# Minibinder design review: an Acb2/Tad1 hairpin domain

The target was an Acb2/Tad1 hairpin domain-containing protein from Alphaproteobacteria, possibly one domain of it: MAEHQGLPVAGYRPQSDDKVALVNRNKEMEERVLRLLDDLAATAAPGVVDQRWYAIGRAHIEQGFMAVNRAIFQPARVALPAEEK

The starting design was a 75-residue, three-helix minibinder: SEEARRQIIYLLREIKRVAIRLVRAFRSGGSDEEIDRLSSENDRLIDQLFDVAEEAGVDGVWKILTYIYDYVANQ

Here is the predicted structure of the unmutated complex.
Amino acid sequence: MAEHQGLPVAGYRPQSDDKVALVNRNKEMEERVLRLLDDLAATAAPGVVDQRWYAIGRAHIEQGFMAVNRAIFQPARVALPAEEK
Amino acid sequence: SEEARRQIIYLLREIKRVAIRLVRAFRSGGSDEEIDRLSSENDRLIDQLFDVAEEAGVDGVWKILTYIYDYVANQ
């Protein structure tokens, strides 16, 4: 059920399909990274992982994927007069 | 303490609110300046959260924080 996040662009569509594919690949990799972090948190002995930096690092990884996906989608700063779905 | 617990709950709510706005800014037309401001505010709130929790000896806030970000990022 993973839906592509491409914003509709009036007129021409090829970058939308390419962008969706790139972002879906990034989302897949992000899930793999988060599962690795889940495993780290679940399996490390007490005191081996600093929980503060783990949580900060996890949040920043999620922000990093948001930023990279933004770099692909390049959302418009302002709403266009003929906004397309 | 109760005061520390209340402050932690407040900070978690603020972090969630800022994180939601940050995600929306990344995914829509949020400006670079808005994203920078929200990221800085988010980092500051997270530091305050852990400082309060560490001083009060409260465990588990890291887990709640990761839940918040996982939830918000999947919006």

## The site

The binder lay along a mostly helical stretch of the target, from Gln51 to Arg70, where nonpolar side chains such as Ile56 and Met66 mingled with charged ones such as Arg52, Arg58 and Glu62. All structures and outcomes here were computed, not measured in an assay. Each round made substitutions in the parent sequence, the best binder so far, and was judged against it.

## The Tyr54 and Met66 patches

Round 1 tried Trp62→Glu in helix 3, where the tryptophan rested on target Ala41, Gln51 and Tyr54 and hydrogen-bonded to Gln51. The calculation disfavored it. Of those partners, glutamate kept only Gln51, and a small, charged side chain probably covered this largely nonpolar patch poorly.

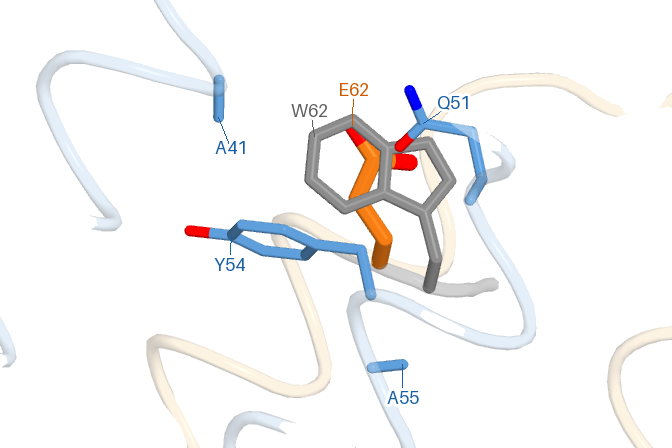
Trp62→Glu near target Ala41, Gln51, Tyr54 and Ala55, with the old side chain gray, the new one orange and target residues blue. In every panel, a dashed line is a polar contact in that particular model; only those that persist from model to model count as bonds in the text.

Round 2 combined Phe26→Leu/Asp51→Met. In helix 1, Phe26 lay against target Met66, Ala67 and Arg70, its backbone bonding to Arg70; in helix 2, Asp51 formed a salt bridge with target Arg52. The pair was strongly disfavored. No reliable binding mode emerged, and losing either the ring or the charge could have been responsible.

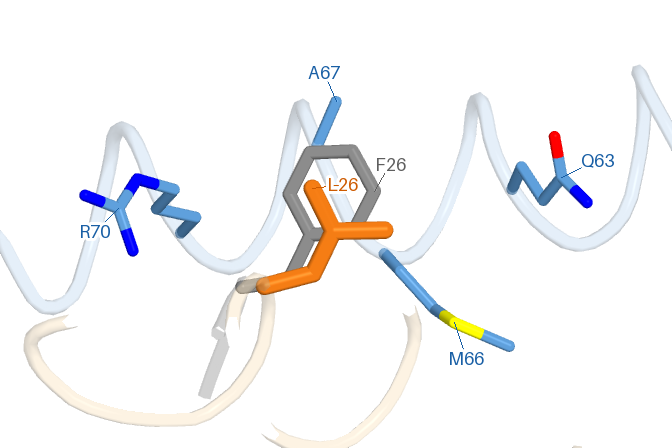
Phe26→Leu beside target Gln63, Met66, Ala67 and Arg70.

In round 3, Asp43→Pro/Glu54→Asp altered two helix 2 residues, one hydrogen-bonded to target His60 and the other paired with target Arg52. The calculation came down heavily against this variant and could not place it with confidence. Proline may have distorted the helix, or the shorter acid fallen short of Arg52.

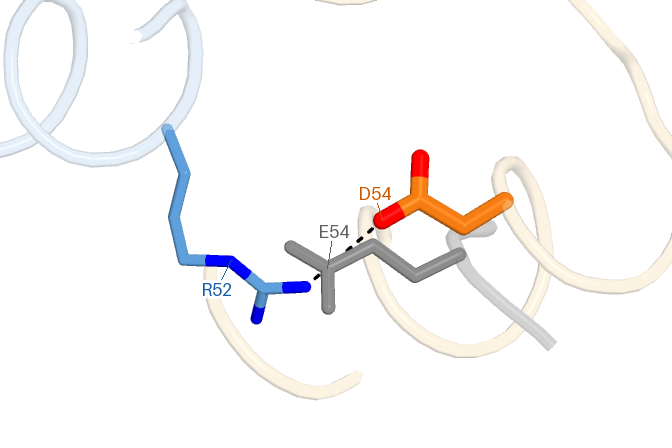
Glu54→Asp with target Arg52.

Round 4 introduced Ala25→Lys/Ser28→Gly/Phe50→Ile. Late in helix 1, Ala25 bonded through its backbone to target Arg70 and Ser28 grazed target Pro75 and Ala76, while Phe50 in helix 2 covered target Arg52 and Ala55. These substitutions were strongly disfavored. The docking became uncertain; losing the phenyl ring was one plausible cause among several.

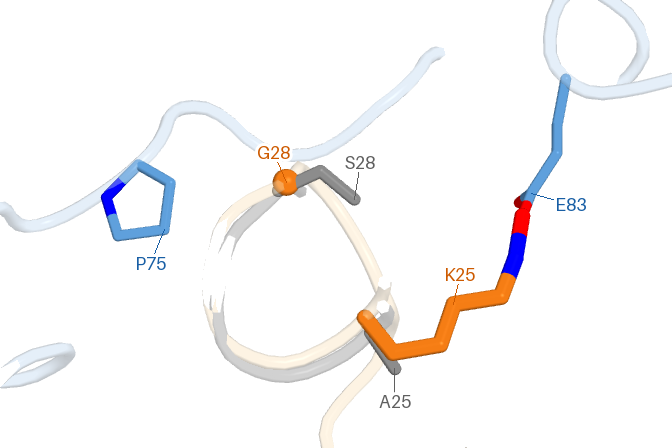
Ser28→Gly and Ala25→Lys with target Pro75 and Glu83.

Phe26→Tyr/Trp62→Gly, in round 5, changed the rings over the target's Met66 and Tyr54 patches respectively. The calculation favored the parent sequence. Tyr26 packed against target Gln63, Met66 and Ala67, whereas Gly62 made no lasting contact, so the emptied position 62 was the likelier cost.

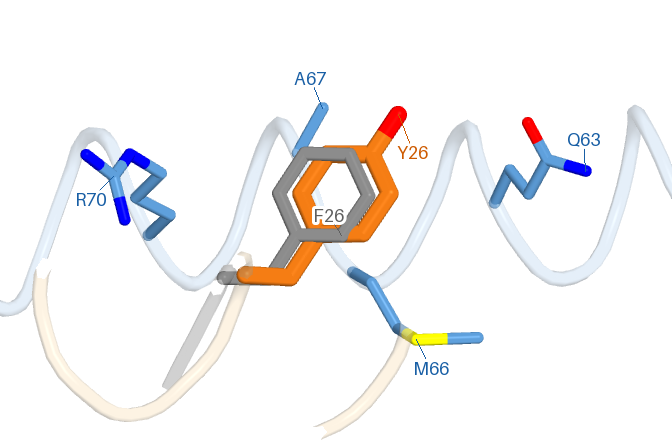
Phe26→Tyr beside target Gln63, Met66, Ala67 and Arg70.

Round 6 tested Phe26→Tyr/Asn42→Asp/Glu54→Leu, involving the ring on target Met66, a helix 2 asparagine that brushed target Gln63, and an acid paired with target Arg52. It was disfavored by a wide margin. No dependable pose was found, and although leucine could not form the salt bridge, its share of the loss was unclear.

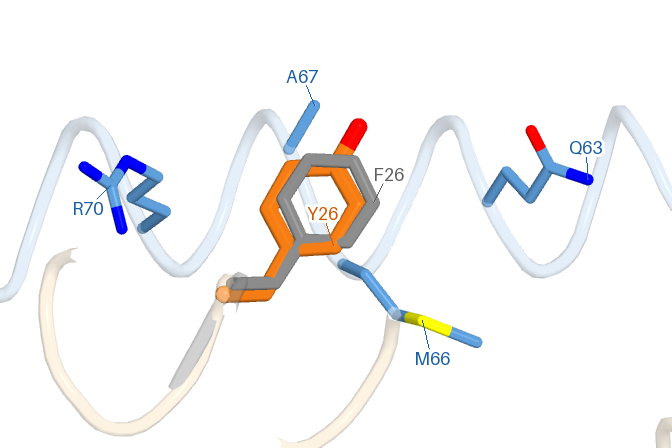
Phe26→Tyr, laid onto the parent's pose, with target Gln63, Met66, Ala67 and Arg70.

## Helix 2 against Arg52 and Ile56

Round 7 made Asp51→Leu alone, replacing one of the acids bridged to target Arg52. This was disfavored by the calculation. Leu51 found no stable partner, and binder Glu54 lost its own bridge, suggesting that the acids held the arginine in place together.

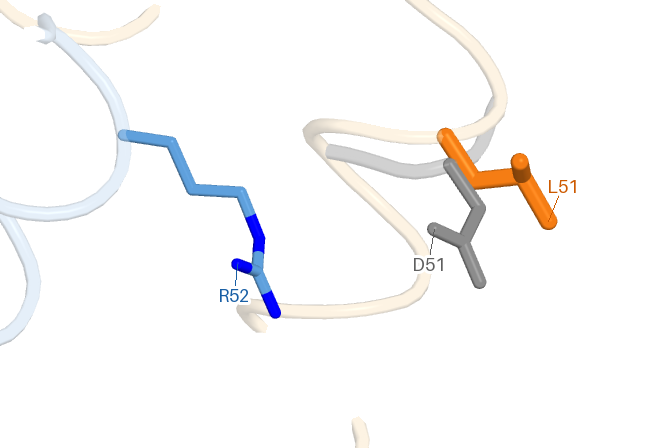
Asp51→Leu with target Arg52.

Round 8 brought Ile46→Leu/Glu54→Leu, at residues that had packed against target Ile56 and paired with target Arg52. The calculation strongly disfavored the combination. With the binder's position unresolved, the altered branching at 46 could not be separated from the missing charge at 54.

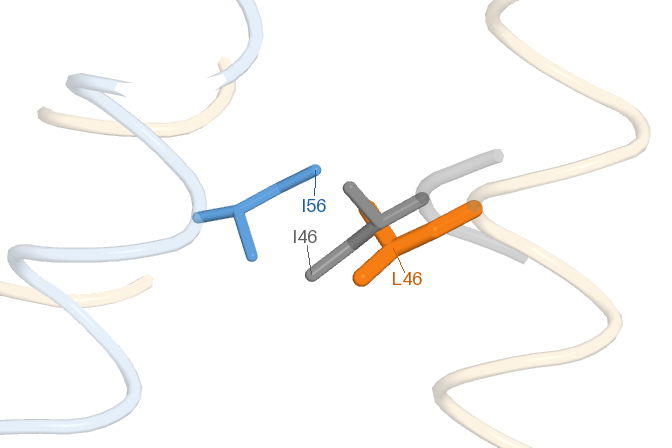
Ile46→Leu with target Ile56.

In round 9, Glu54→Arg reversed the charge of that same partner of target Arg52. The reversal was disfavored. Arg54 did not engage the target, and binder Asp51 also lost its bridge. This mirrored round 7 and supported the idea of a cooperative acidic pair.

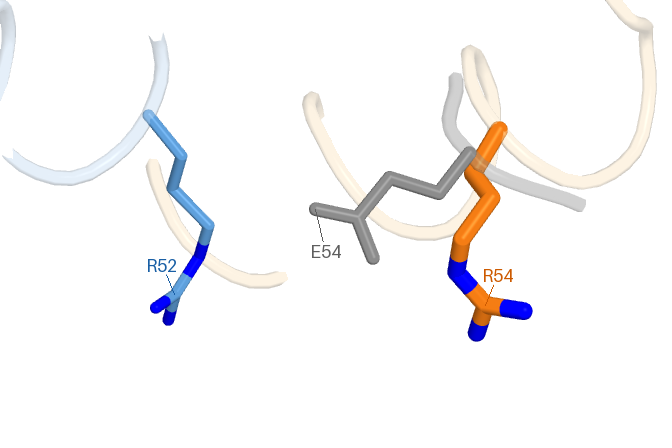
Glu54→Arg with target Arg52.

## The face around Glu62 and Met66

Round 10 tried Val23→Leu, at a helix 1 residue touching target Met66. The calculation favored it, and it became the parent sequence. Leucine touched the same methionine; it may have fitted more snugly, but the contacts offered no clear explanation.

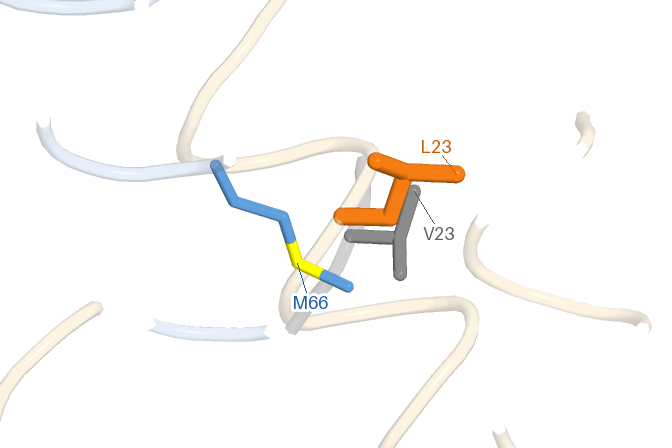
Val23→Leu with target Met66.

Round 11 paired Gly30→Asn/Phe50→Arg. The loop glycine's backbone bonded to target Arg70, and Phe50 leaned on target Arg52. This variant was heavily disfavored and could not be docked convincingly. An arginine facing Arg52 might have been repelled, or the loop might have needed glycine's flexibility.

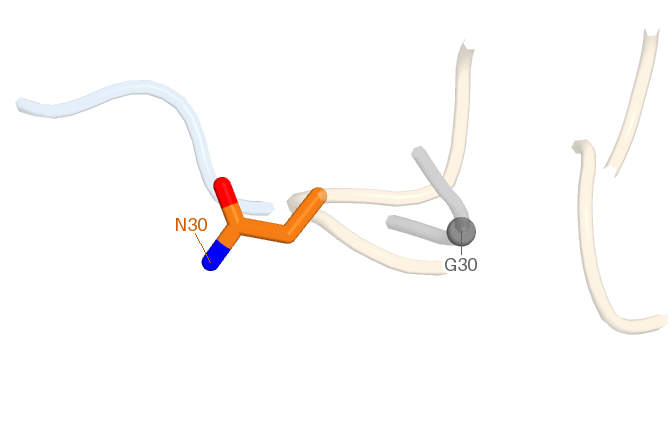
Gly30→Asn, laid onto the parent's pose, with no target residue close enough to draw.

Round 12 made Ala19→Tyr/Leu23→Val/Ala73→Arg. Ala19 in helix 1 had no regular partner, Leu23 met target Met66, and Ala73 in helix 3 touched target Glu62. The set was favored and carried forward, returning valine to position 23. Tyr19 hydrogen-bonded to target Glu62, while Arg73 formed a salt bridge with it and packed on target Leu34, despite lying near the target's positive Arg58. Binder Ser39 also gained a hydrogen bond to target Gln63, though Trp62 lost its bond to target Gln51. Satisfying the Glu62 carboxylate probably helped, but neither new residue was tested alone.

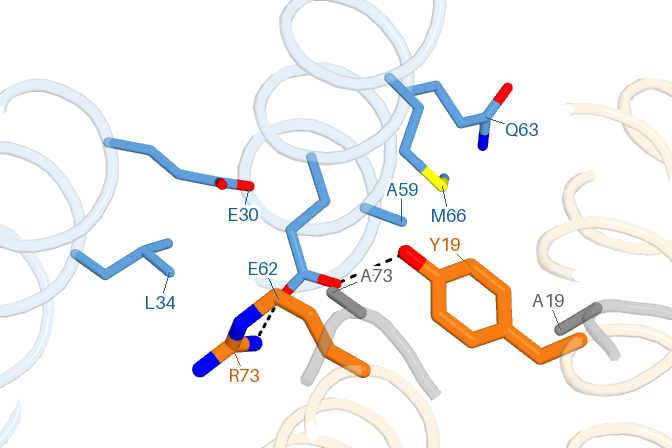
Ala73→Arg and Ala19→Tyr with target Glu30, Leu34, Ala59, Glu62, Gln63 and Met66.

Round 13 introduced Phe26→Tyr/Phe50→Tyr/Asp51→Glu. Phe26 sat on target Gln63, Met66 and Ala67, Phe50 on target Gln51, Arg52 and Ala55, and Asp51 bridged to Arg52. The calculation strongly preferred the parent sequence. Both tyrosines kept the old contacts, but Glu51 missed Arg52, which also lost its bridge to binder Glu54 and a backbone hydrogen bond with binder Asp47. Side-chain length may therefore have mattered at 51, as well as charge.

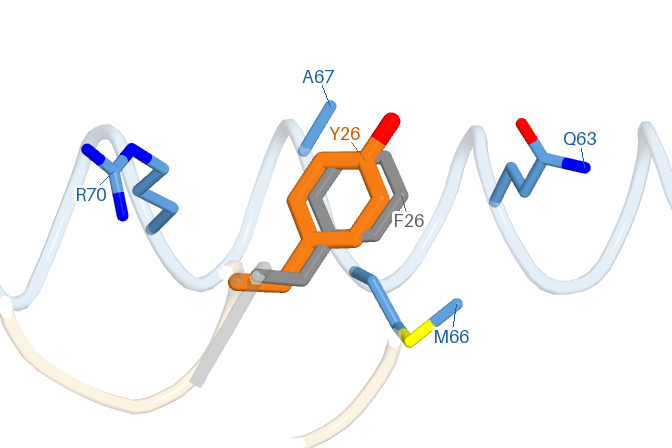
Phe26→Tyr with target Gln63, Met66, Ala67 and Arg70.

In round 14, Phe26→Tyr/Tyr69→Phe added a hydroxyl to the ring on target Met66 and removed one from the helix 3 ring on target Ala59. The exchange was favored by the calculation and joined the parent sequence. Both rings kept their partners, and binder Arg73 gained a salt bridge to target Glu31. Phenylalanine may have suited the nonpolar Ala59 better, though the individual effects remained unknown.

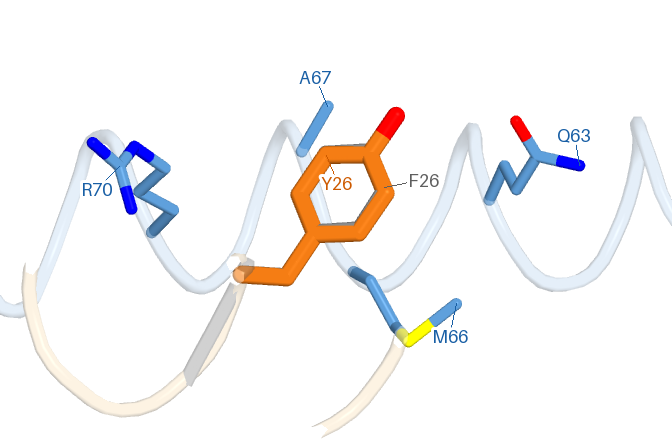
Phe26→Tyr against target Gln63, Met66, Ala67 and Arg70.

## The flanks at Gln51 and Arg70

Round 15 tested Tyr26→Lys/Asp59→Gly, replacing the ring on target Gln63, Met66 and Ala67 and a loop residue that skimmed target Gln51. It was strongly disfavored. Lys26 bonded to the Gln63 backbone and still met Met66 but no longer packed on Gln63 or Ala67, while Gly59 made no stable contact. A flexible, charged chain was probably a poor substitute for the ring, though the loop change may have contributed.

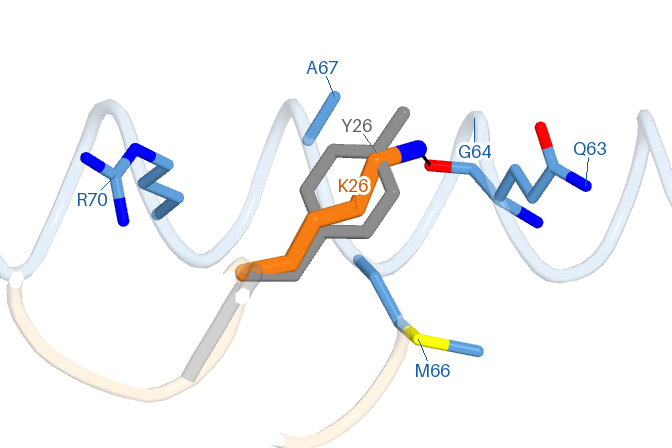
Tyr26→Lys with target Gln63, Gly64, Met66, Ala67 and Arg70.

Round 16 combined Tyr26→Phe/Trp62→Leu, at the ring on target Met66 and the tryptophan on target Ala41, Gln51 and Tyr54. The calculation was essentially indifferent, and the parent sequence stayed. Phe26 kept the tyrosine's contacts, and Leu62 held Gln51 and Tyr54 while trading Ala41 for Ala55. A medium-sized hydrophobic residue apparently sufficed there.

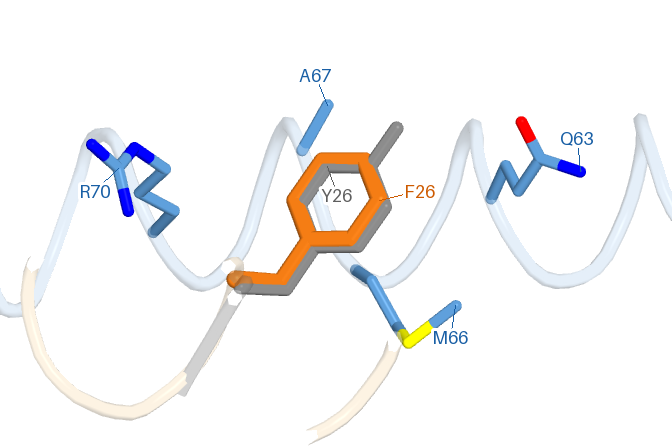
Tyr26→Phe with target Gln63, Met66, Ala67 and Arg70.

Round 17 tried Asp32→Tyr/Asp47→Met/Trp62→Leu. In helix 2, Asp32 lightly touched target Arg70, and Asp47 held target Arg52 through a salt bridge and a backbone hydrogen bond; Trp62 covered the Tyr54 patch. The calculation favored this variant, making it the parent sequence. Met47 packed against target Arg52 and Ile56, binder Ile46 reached target Ala55, and Leu62 kept target Gln51 and Tyr54. Tyr32 had no steady partner, and binder Ala25, Tyr26 and Ile35 lost contacts with Arg70. Added nonpolar packing around position 47 was a plausible, unisolated source of the gain.

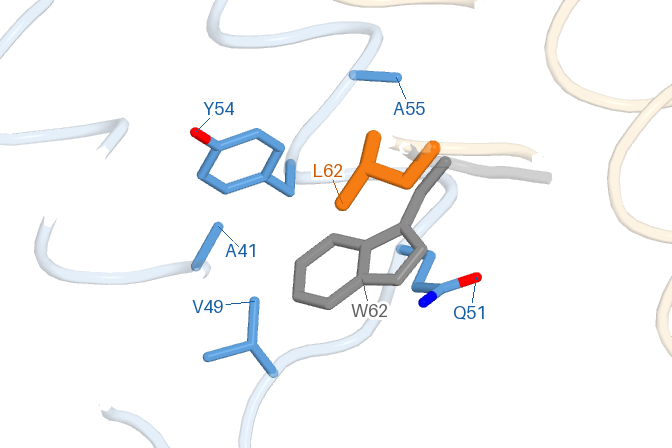
Trp62→Leu with target Ala41, Val49, Gln51, Tyr54 and Ala55.

Round 18 made Gly29→Pro/Leu62→Ala/Phe69→Leu. The loop glycine just reached target Arg70, Pro75 and Ala76; Leu62 lay on target Gln51 and Tyr54, and Phe69 on target Ala59. The result was strongly disfavored. Pro29 packed on target Pro75, Ala76 and Arg77, backbone bonds to Arg70 formed, and Leu69 retained Ala59. However, Ala62 lost Tyr54 and binder Ile46 lost target Ala55, so thinner helical packing may have outweighed the new loop contacts.

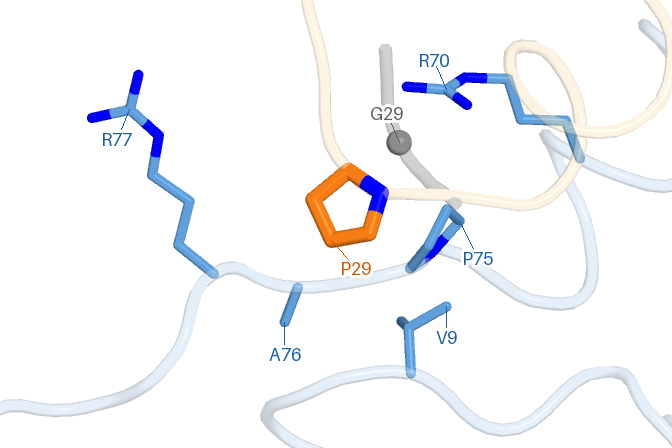
Gly29→Pro with target Val9, Arg70, Pro75, Ala76 and Arg77.

## What the target wants from a binder

The best design overall came from round 17 and carried Ala19→Tyr/Phe26→Tyr/Asp32→Tyr/Asp47→Met/Trp62→Leu/Tyr69→Phe/Ala73→Arg. The calculation favored it strongly over the start and modelled its interface with confidence.

Its sequence was: SEEARRQIIYLLREIKRVYIRLVRAYRSGGSYEEIDRLSSENDRLIMQLFDVAEEAGVDGVLKILTYIFDYVRNQ

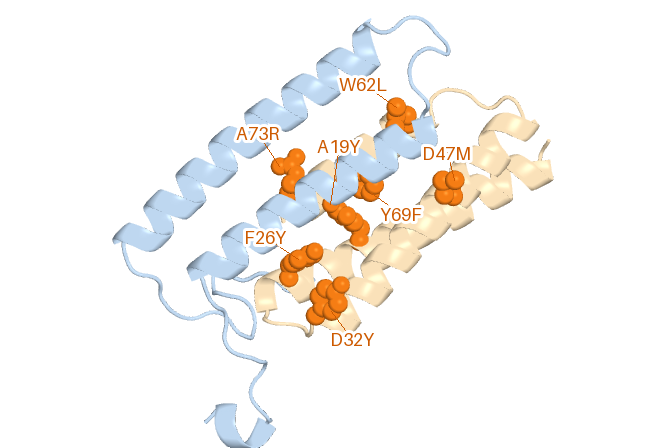
The final complex, with the target pale blue, the binder pale orange and side chains that differ from the start as orange spheres.

The predictions favored a nonpolar interface flanked by matched charges. On the binder, this meant phenylalanine or tyrosine at 26 and valine or leucine at 23 against target Met66, phenylalanine at 69 over target Ala59, and leucine or tryptophan at 62 against target Tyr54. Binder Ile46, Met47 and Phe50 covered the target surface from Arg52 to Ile56.

Among polar positions, single substitutions supported keeping binder Asp51 and Glu54 opposite target Arg52, whereas the acid at 47 proved replaceable. Binder Tyr19 and Arg73 were favored together as partners for target Glu62. Binder Ser39, Asp43 and Asp70 paired with target Gln63, His60 and Arg58, respectively, though none was tested alone.

The clearest things to avoid were losing the negative charge at binder position 51 or 54 and placing an acid at 62. On weaker evidence from combined substitutions, the predictions also disfavored tiny residues at 62, nonaromatic residues at 26, replacing Phe50, changing the length of the acid at 51 or 54, and proline within helix 2.